# Fitting an antibody Fv to a Spo0A C-terminal domain

How can an antibody hold a surface where carboxylates, which are costly to take out of water, lie beside tyrosine rings and a proline? That is the problem posed by this site on a sporulation initiation factor Spo0A C-terminal domain-containing protein from unclassified Bacillota. Every structure and every change in binding here is computed, not measured.

Target sequence: MSDLDDILYQLGVYPTQRGYHITAVAVAIGRQEPEKLQMLTKWLYPAVALRCSCSSAAVERNLRATANRAWDTNSKLVSQIAQRELTGPPTAGDFVWMLCRHLSAQKKGA

Starting Fv: VH: EVKLLESGGGLVQPGGSQKLSCAASGFTFSDYIMSWVRQAPGKGLEWIGEILVNPSVKNYTPSLKDKFIISRDNAKNTLYLQMSKVRSEDTALYYCARAEEIALAYWGQGTTLTVSS VL: DIVMTQAAFSNPVTLGTSASISCRSSKSLLSLNGNQFLYWYLQKPGQSPQLLIYQFSKLASGVPDRFSSSGSGTDFTLRISRVEAEDVGVYYCAQLYDPPFTFGGGTKLEIK

Folding the sequences together gives this model.
């Protein structure tokens, strides 16, 4: 099952949290338009900001806070999704990228 | 096979304390969010709270937060519910449940706590 | 807190006919991903709750497809086609959208 909501729940990020909404939009955009993941500040964060009616700076802050919460809640799962042993929380951009990659790999099974 | 077995219920006087246990087997206990849910006699289900993979991270129903403490011992595959200052309203069947796919999919049989007057 | 509301009883049904059980939430359970965090449980007499439907419309393992869910946002219905005697029990809706997670009061399904 590929389910961003299940992953976020396991990371302590619930649907009513602002970080949840921004992460869900970022991952949706990153999966549909993967080129935007190559230029976070120029392409991804502005696209997320437009959909969430906030600033690009607010997008980055919320993604960073969410990555920190995810790490504090379940660093083992964060490292598994990243496919390497992490020594601290991922950056905002790496958090989105690793979620996009993980969810796309699950859908490609078979 | 996932198995959850609650224990530690029984008769307790008002104002007393009780610690319930949930023994887990058939899965890697330390990888899962665990929850407690209770059901008063003739009543519906009430979520008590959860403890995440990081045992320091817990969420509770607000009215129960200062009264109940959820903990886990990952070495013993055991979930705990510490209850203090119990009242007659705490008489219930207490279930543990394992979260999966953001659902409470696996439930134990429950253990009954009875708070006498 | 999100309040889940159910009627305590459904109309008794004849075996083999359809039943519907309603549930209303005080807030929308729809996420930005398009998922709805509505859940249905059956508690048969003397048993632990059994998950029937998770994330609005997904059937739990081993649950027959005569169970289905409809609705959106705040108003939800569990439908049971071709009701069988084993379907007797109390049906709870629940939300796992935001803690505290909450259940409806339960709706008892009775056979005529």
């Amino acid at each position: 099952m590929s389910d961003l909501d299940d992953i976020l729940y396991q990371l302590g990020v619930y649907p009513t949290q602002r970080g949840y909404h921004i992460t869900a939009v970022a991952v949706a955009i990153g999966r549909q338009e993967p080129e935007k993941l190559q230029m976070l500040t120029k392409w991804l964060y502005p696209a997320v900001a437009l959909r969430c009616s906030c600033s690009s700076a607010a997008v980055e802050r919320n993604l960073r806070a969410t990555a920190n919460r995810a790490w504090d809640t379940n660093s083992k799962l964060v490292s598994q999704i990243a496919q390497r042993e992490l020594t601290g929380p991922p950056t905002a951009g790496d958090f989105v990228w690793m979620l996009c990659r993980h969810l796309s790999a699950q859908k490609k099974g078979a | 096979e996932v198995k959850l077995l609650e224990s530690g219920g029984g008769l307790v006087q008002p104002g007393g304390s009780q610690k319930l246990s949930c023994a887990a087997s058939g899965f890697t206990f330390s990888d899962y969010i665990m929850s407690w849910v209770r059901q008063a006699p003739g009543k519906g289900l009430e979520w008590i709270g959860e403890i995440l993979v990081n045992p320091s991270v817990k969420n509770y129903t607000p009215s129960l937060k200062d009264k109940f403490i959820i903990s886990r011992d990952n070495a013993k595959n055991t979930l705990y519910l510490q209850m203090s200052k119990v009242r007659s309203e705490d008489t219930a069947l207490y279930y543990c449940a394992r979260a999966e796919e953001i659902a409470l999919a696996y439930w134990g049989q429950g253990t009954t706590l009875t708070v006498s007057s | 807190d999100i309040v889940m509301t159910q009627a305590a009883f459904s109309n008794p049904v004849t075996l083999g006919t359809s039943a519907s059980i309603s549930c209303r939430s005080s807030k929308s359970l729809l996420s930005l991903n398009g998922n709805q965090f509505l859940y249905w449980y059956l508690q048969k007499p003397g048993q632990s709750p059994q998950l029937l439907i998770y994330q609005f419309s997904k059937l739990a393992s081993g649950v027959p497809d005569r169970f289905s869910s409809s609705g959106s946002g705040t108003d939800f219905t569990l439908r049971i086609s071709r009701v069988e005697a084993e379907d007797v029990g109390v049906y709870y809706c629940a939300q796992l959208y935001d803690p505290p997670f909450t259940f409806g009061g339960g709706t008892k399904l009775e056979i005529k």

H: and L: mark heavy- and light-chain residues, numbered sequentially along each chain, and target residues have no prefix. Each design is built on and compared with the template, the best design so far.

## Design 1: L:F101L

The L:F101L variant is predicted to perform worse than the template. In CDR-L3, L:F101 rests against Y9, whereas the leucine variant has no reliable pose. A smaller, nonaromatic side chain probably covers the tyrosine less well.

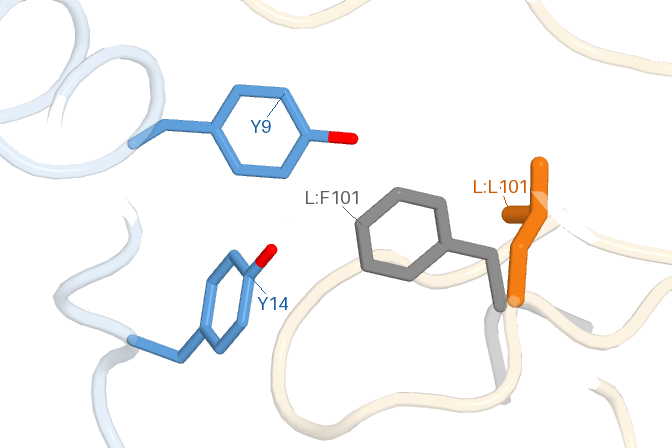
L:F101L near Y9 and Y14, with the old side chain gray, the new one orange and target residues blue. Only one of the repeated predictions is pictured each time, with dashes for its possible hydrogen bonds; only those that persist from model to model count as bonds in the text.

## Design 2: L:N33D

Predicted binding after L:N33D is weaker. L:N33 in CDR-L1 hydrogen-bonds to D5 and Y20. The variant cannot be placed with confidence, but aspartate would replace a hydrogen-bond donor with a negative charge beside D5, a likely repulsion.

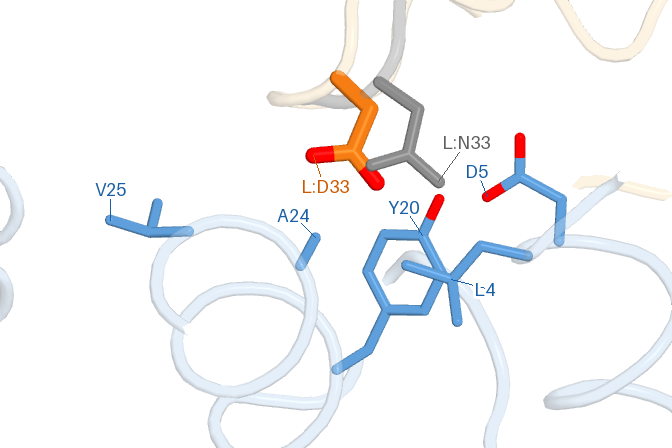
L:N33D laid onto the earlier pose, near L4, D5 and Y20.

## Design 3: H:V57D and L:Y97V

Together, H:V57D and L:Y97V are predicted to make a poorer binder. H:V57 in CDR-H2 grazes D72, and L:Y97 in CDR-L3 lies against P15 and T16. The new pose is uncertain, and either an acid near D72 or the missing ring could be responsible.

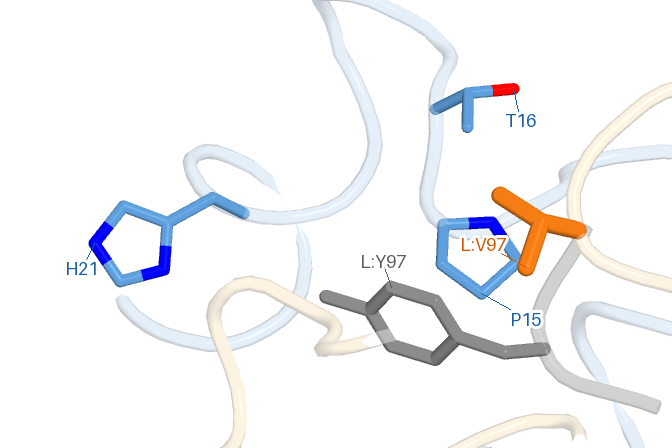
L:Y97V near P15, T16 and H21.

## Design 4: H:E100Q

With H:E100Q, the modelled grip on the target tightens. Neither residue at this CDR-H3 position keeps a steady target contact, so contacts do not explain the gain. Removing a charge may ease long-range repulsion from the acidic site. This design becomes the template.

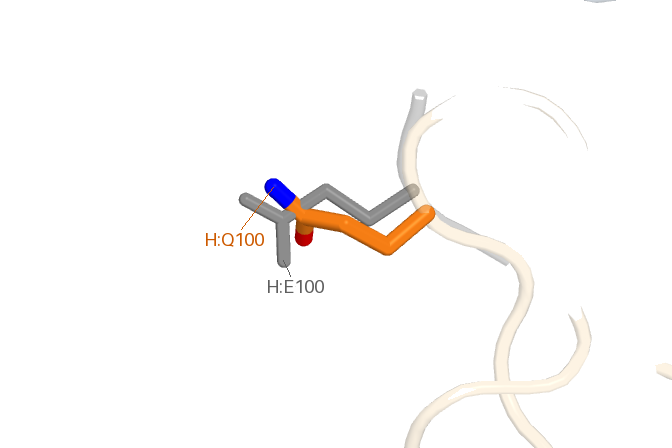
H:E100Q, with no target residue close enough to draw.

## Design 5: L:S31Y and L:L32S

With L:S31Y and L:L32S included, the binder is expected to fall far short of the template. In CDR-L1, L:S31 hydrogen-bonds to D5 and L:L32 leans on H21. No dependable pose emerges for the variant. Tyrosine may crowd the space by D5, while serine offers H21 little nonpolar surface.

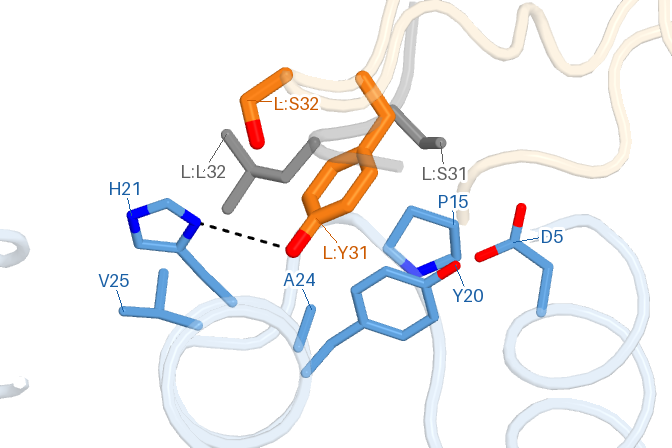
L:S31Y and L:L32S near D5, Y20 and H21.

## Design 6: H:L52N and H:N54S

For H:L52N with H:N54S, the prediction is a gain of affinity. Both CDR-H2 positions still touch T73, and serine preserves the hydrogen bonds to the D72 and T73 backbone. H:V57 now meets T73 and L:L32 meets Y20, while H:I102 loses its backbone bond to D6. The loop may seat better, though neither mutation can be credited alone. Both carry forward.

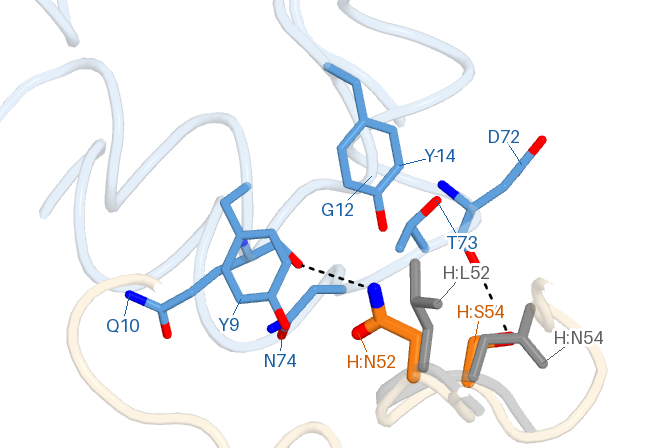
H:L52N and H:N54S near D72, T73 and N74.

## Design 7: H:E50L

The H:E50L variant performs worse than the template in the prediction. H:E50 in CDR-H2 hydrogen-bonds to Y9 and Y14, but leucine only brushes them, and H:A99 loses contact with Y9. The tyrosine hydroxyls appear to need an acceptor here.

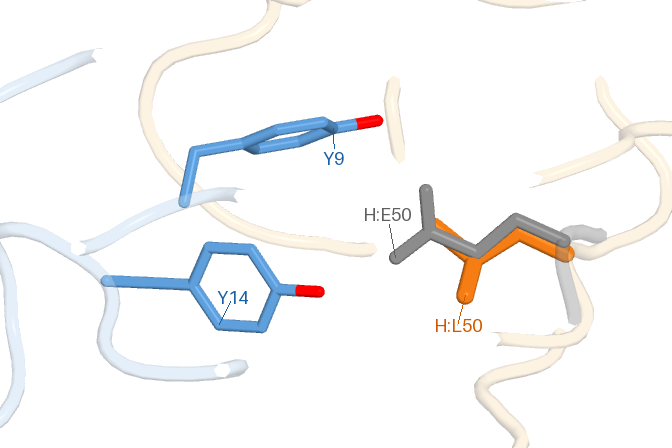
H:E50L near Y9 and Y14.

## Design 8: H:E101D and L:Y97M

Computed binding after H:E101D and L:Y97M is weaker. H:E101 in CDR-H3 lies against D6, and the shorter aspartate puts its own negative charge close to that acid. Methionine keeps the tyrosine's contacts with P15 and T16, while L:N33 loses touch with L4. Repulsion is a plausible cause, but the lost ring may also matter.

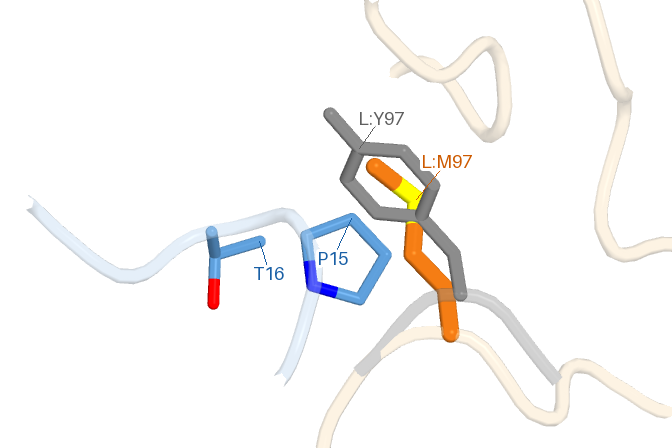
L:Y97M near P15 and T16.

## Design 9: H:E101M

H:E101M is predicted to leave the Fv a poorer binder. Methionine still touches D6, and both its backbone and that of H:I102 gain hydrogen bonds to it. However, L:S31 loses its bond to D5, and L:L32 comes away from Y20 and A24. The losses in CDR-L1 may outweigh the local gain.

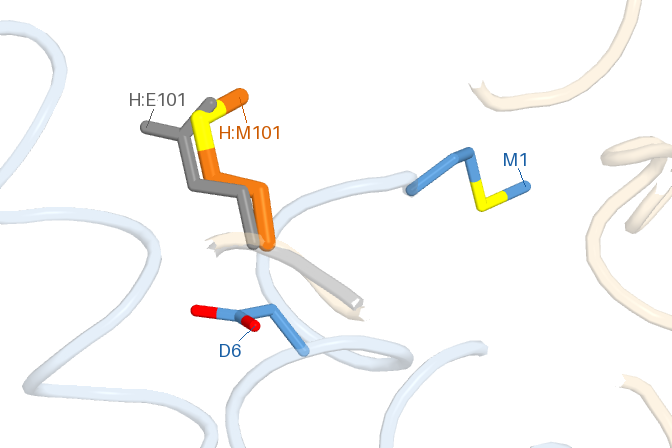
H:E101M near M1 and D6.

## Design 10: H:S54N and H:A99P

The predicted grip tightens greatly with H:S54N and H:A99P. The restored asparagine makes the same contacts with D72 and T73 as serine. Proline in CDR-H3 sits against Y9 as alanine does, and L:N33 loses its L4 contact. These contacts do not account for so large a gain. Proline may stiffen the loop in a useful shape, but its effect is not isolated. The pair enters the template.

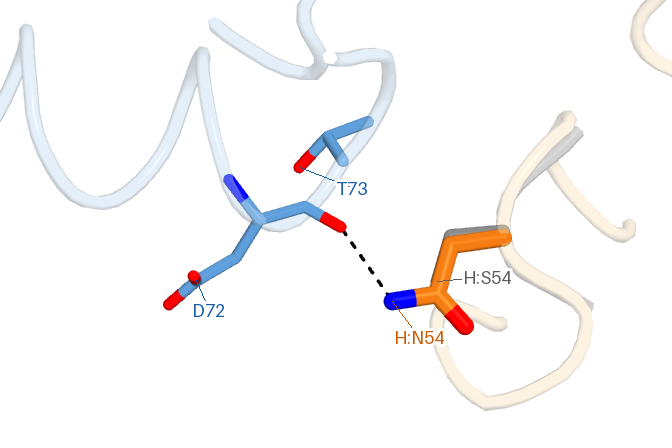
H:S54N near D72 and T73.

## Design 11: L:F37D and L:P99N

Carrying L:F37D and L:P99N, the binder is expected to underperform the template by a wide margin. L:F37 in CDR-L1 spans D5 and P15, and L:P99 in CDR-L3 rests on Y14. The variant finds no trustworthy pose. Both rings give way to polar groups, one an acid that would probably repel D5.

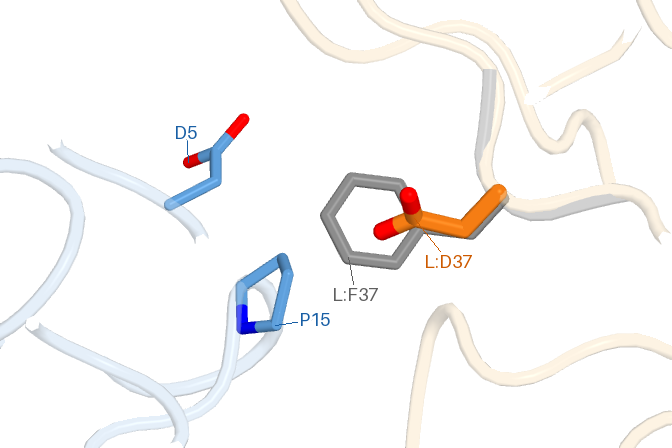
L:F37D laid onto the earlier pose, near D5 and P15.

## Design 12: H:E101L

For H:E101L, the predicted outcome is a loss of affinity. Glutamate and leucine alike only skim M1 and D6, so the contacts offer no explanation. With aspartate and methionine also appearing in poorer designs, this position may need glutamate's combination of length and polarity.

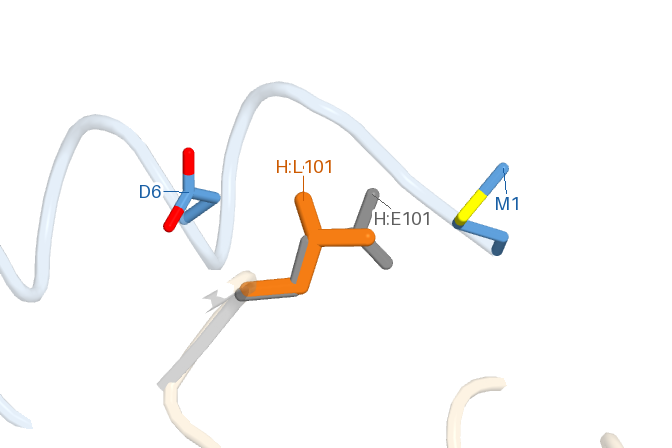
H:E101L near M1 and D6.

## Design 13: L:D98G

The L:D98G variant is predicted to outperform the template. L:D98 in CDR-L3 hydrogen-bonds to T16, whereas glycine makes only glancing contact with Y14 and T16. The bonds from H:E50 to Y9 and from H:N59 to Y14 also disappear, but H:N54 gains one to the D72 side chain and L:N33 regains L4. Shedding a charge or freeing the backbone may let the interface settle. The mutation is kept.

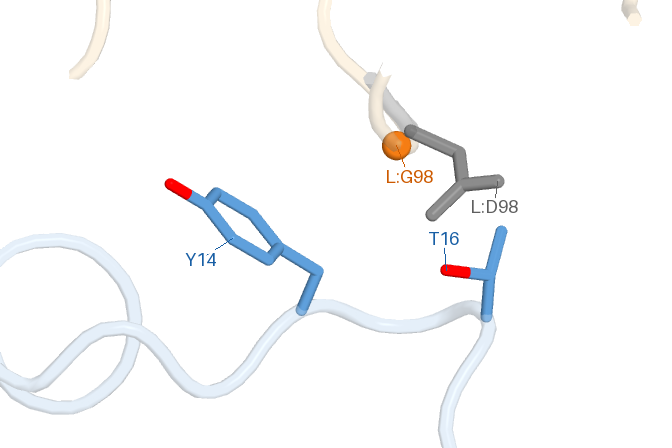
L:D98G near Y14 and T16.

## Design 14: L:N35S and L:F37W

Modelled binding after L:N35S and L:F37W is weaker. L:N35 in CDR-L1 hydrogen-bonds to D3 and D5, while serine reaches only D5. Tryptophan keeps the phenylalanine's contacts and adds Y20. Yet L:S31 loses D5, L:L32 loses A24, and H:N54 loses the D72 side chain. The shorter donor or the bulkier ring may disturb the fit.

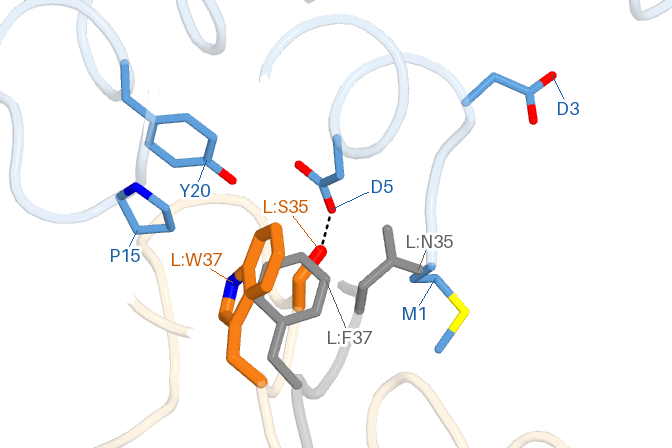
L:N35S and L:F37W near D3, D5, P15 and Y20.

## Design 15: L:L32W and L:Y97D

L:L32W and L:Y97D are predicted to make a far poorer binder. Tryptophan adds V25 to the leucine's contacts with H21 and A24, while aspartate keeps T16 but gives up P15. H:N59 regains its bond to Y14, but L:S31 loses D5, L:N33 loses L4, and H:N54 loses the D72 side chain. Uncovering P15 or crowding CDR-L1 could explain the drop.

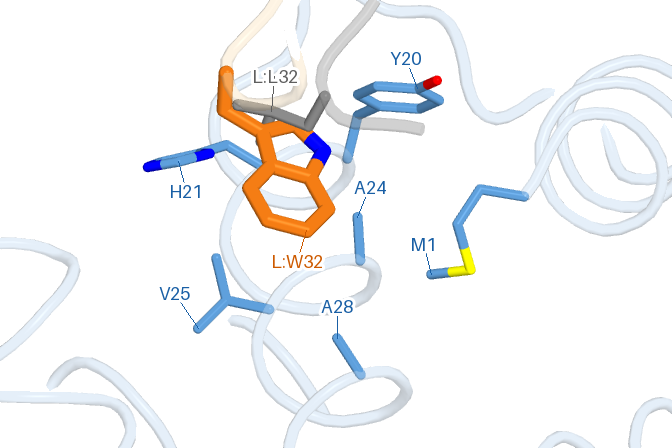
L:L32W near H21, A24 and V25.

## The best design

Design 13 is the best overall, with a confidently modelled interface and far stronger predicted binding than the start. It carries H:L52N, H:A99P, H:E100Q and L:D98G.

Final Fv: VH: EVKLLESGGGLVQPGGSQKLSCAASGFTFSDYIMSWVRQAPGKGLEWIGEINVNPSVKNYTPSLKDKFIISRDNAKNTLYLQMSKVRSEDTALYYCARPQEIALAYWGQGTTLTVSS VL: DIVMTQAAFSNPVTLGTSASISCRSSKSLLSLNGNQFLYWYLQKPGQSPQLLIYQFSKLASGVPDRFSSSGSGTDFTLRISRVEAEDVGVYYCAQLYGPPFTFGGGTKLEIK

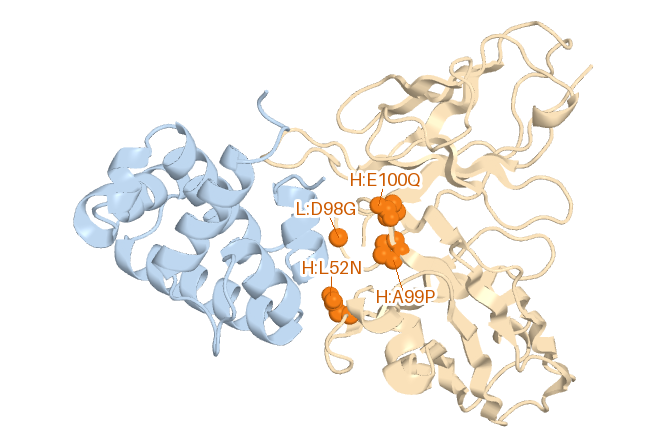
The final complex, with the target pale blue, the binder pale orange and side chains that differ from the start as orange spheres.

## What the target wants

The predictions favor compact, neutral hydrogen-bond donors around D3 and D5, supplied by L:S31, L:N33 and L:N35. Around Y9, Y14 and P15 they favor rings and nonpolar surfaces: L:F37, L:Y97, L:P99, L:F101, H:I33, H:P99 and H:I102. H:E50 provides an acceptor for Y14, and L:L32 covers H21 and A24. At the other edge, H:N52 and H:N54 hold the D72–T73 stretch, and H:D31 forms a salt bridge with K76.

The predictions disfavor new acids beside the target's aspartates, smaller replacements for the aromatic rings, and added bulk in CDR-L1, although much of that evidence comes from paired mutations. Charge is best judged position by position: the models prefer neutral H:Q100 and L:G98, but glutamate at H:50 and H:101.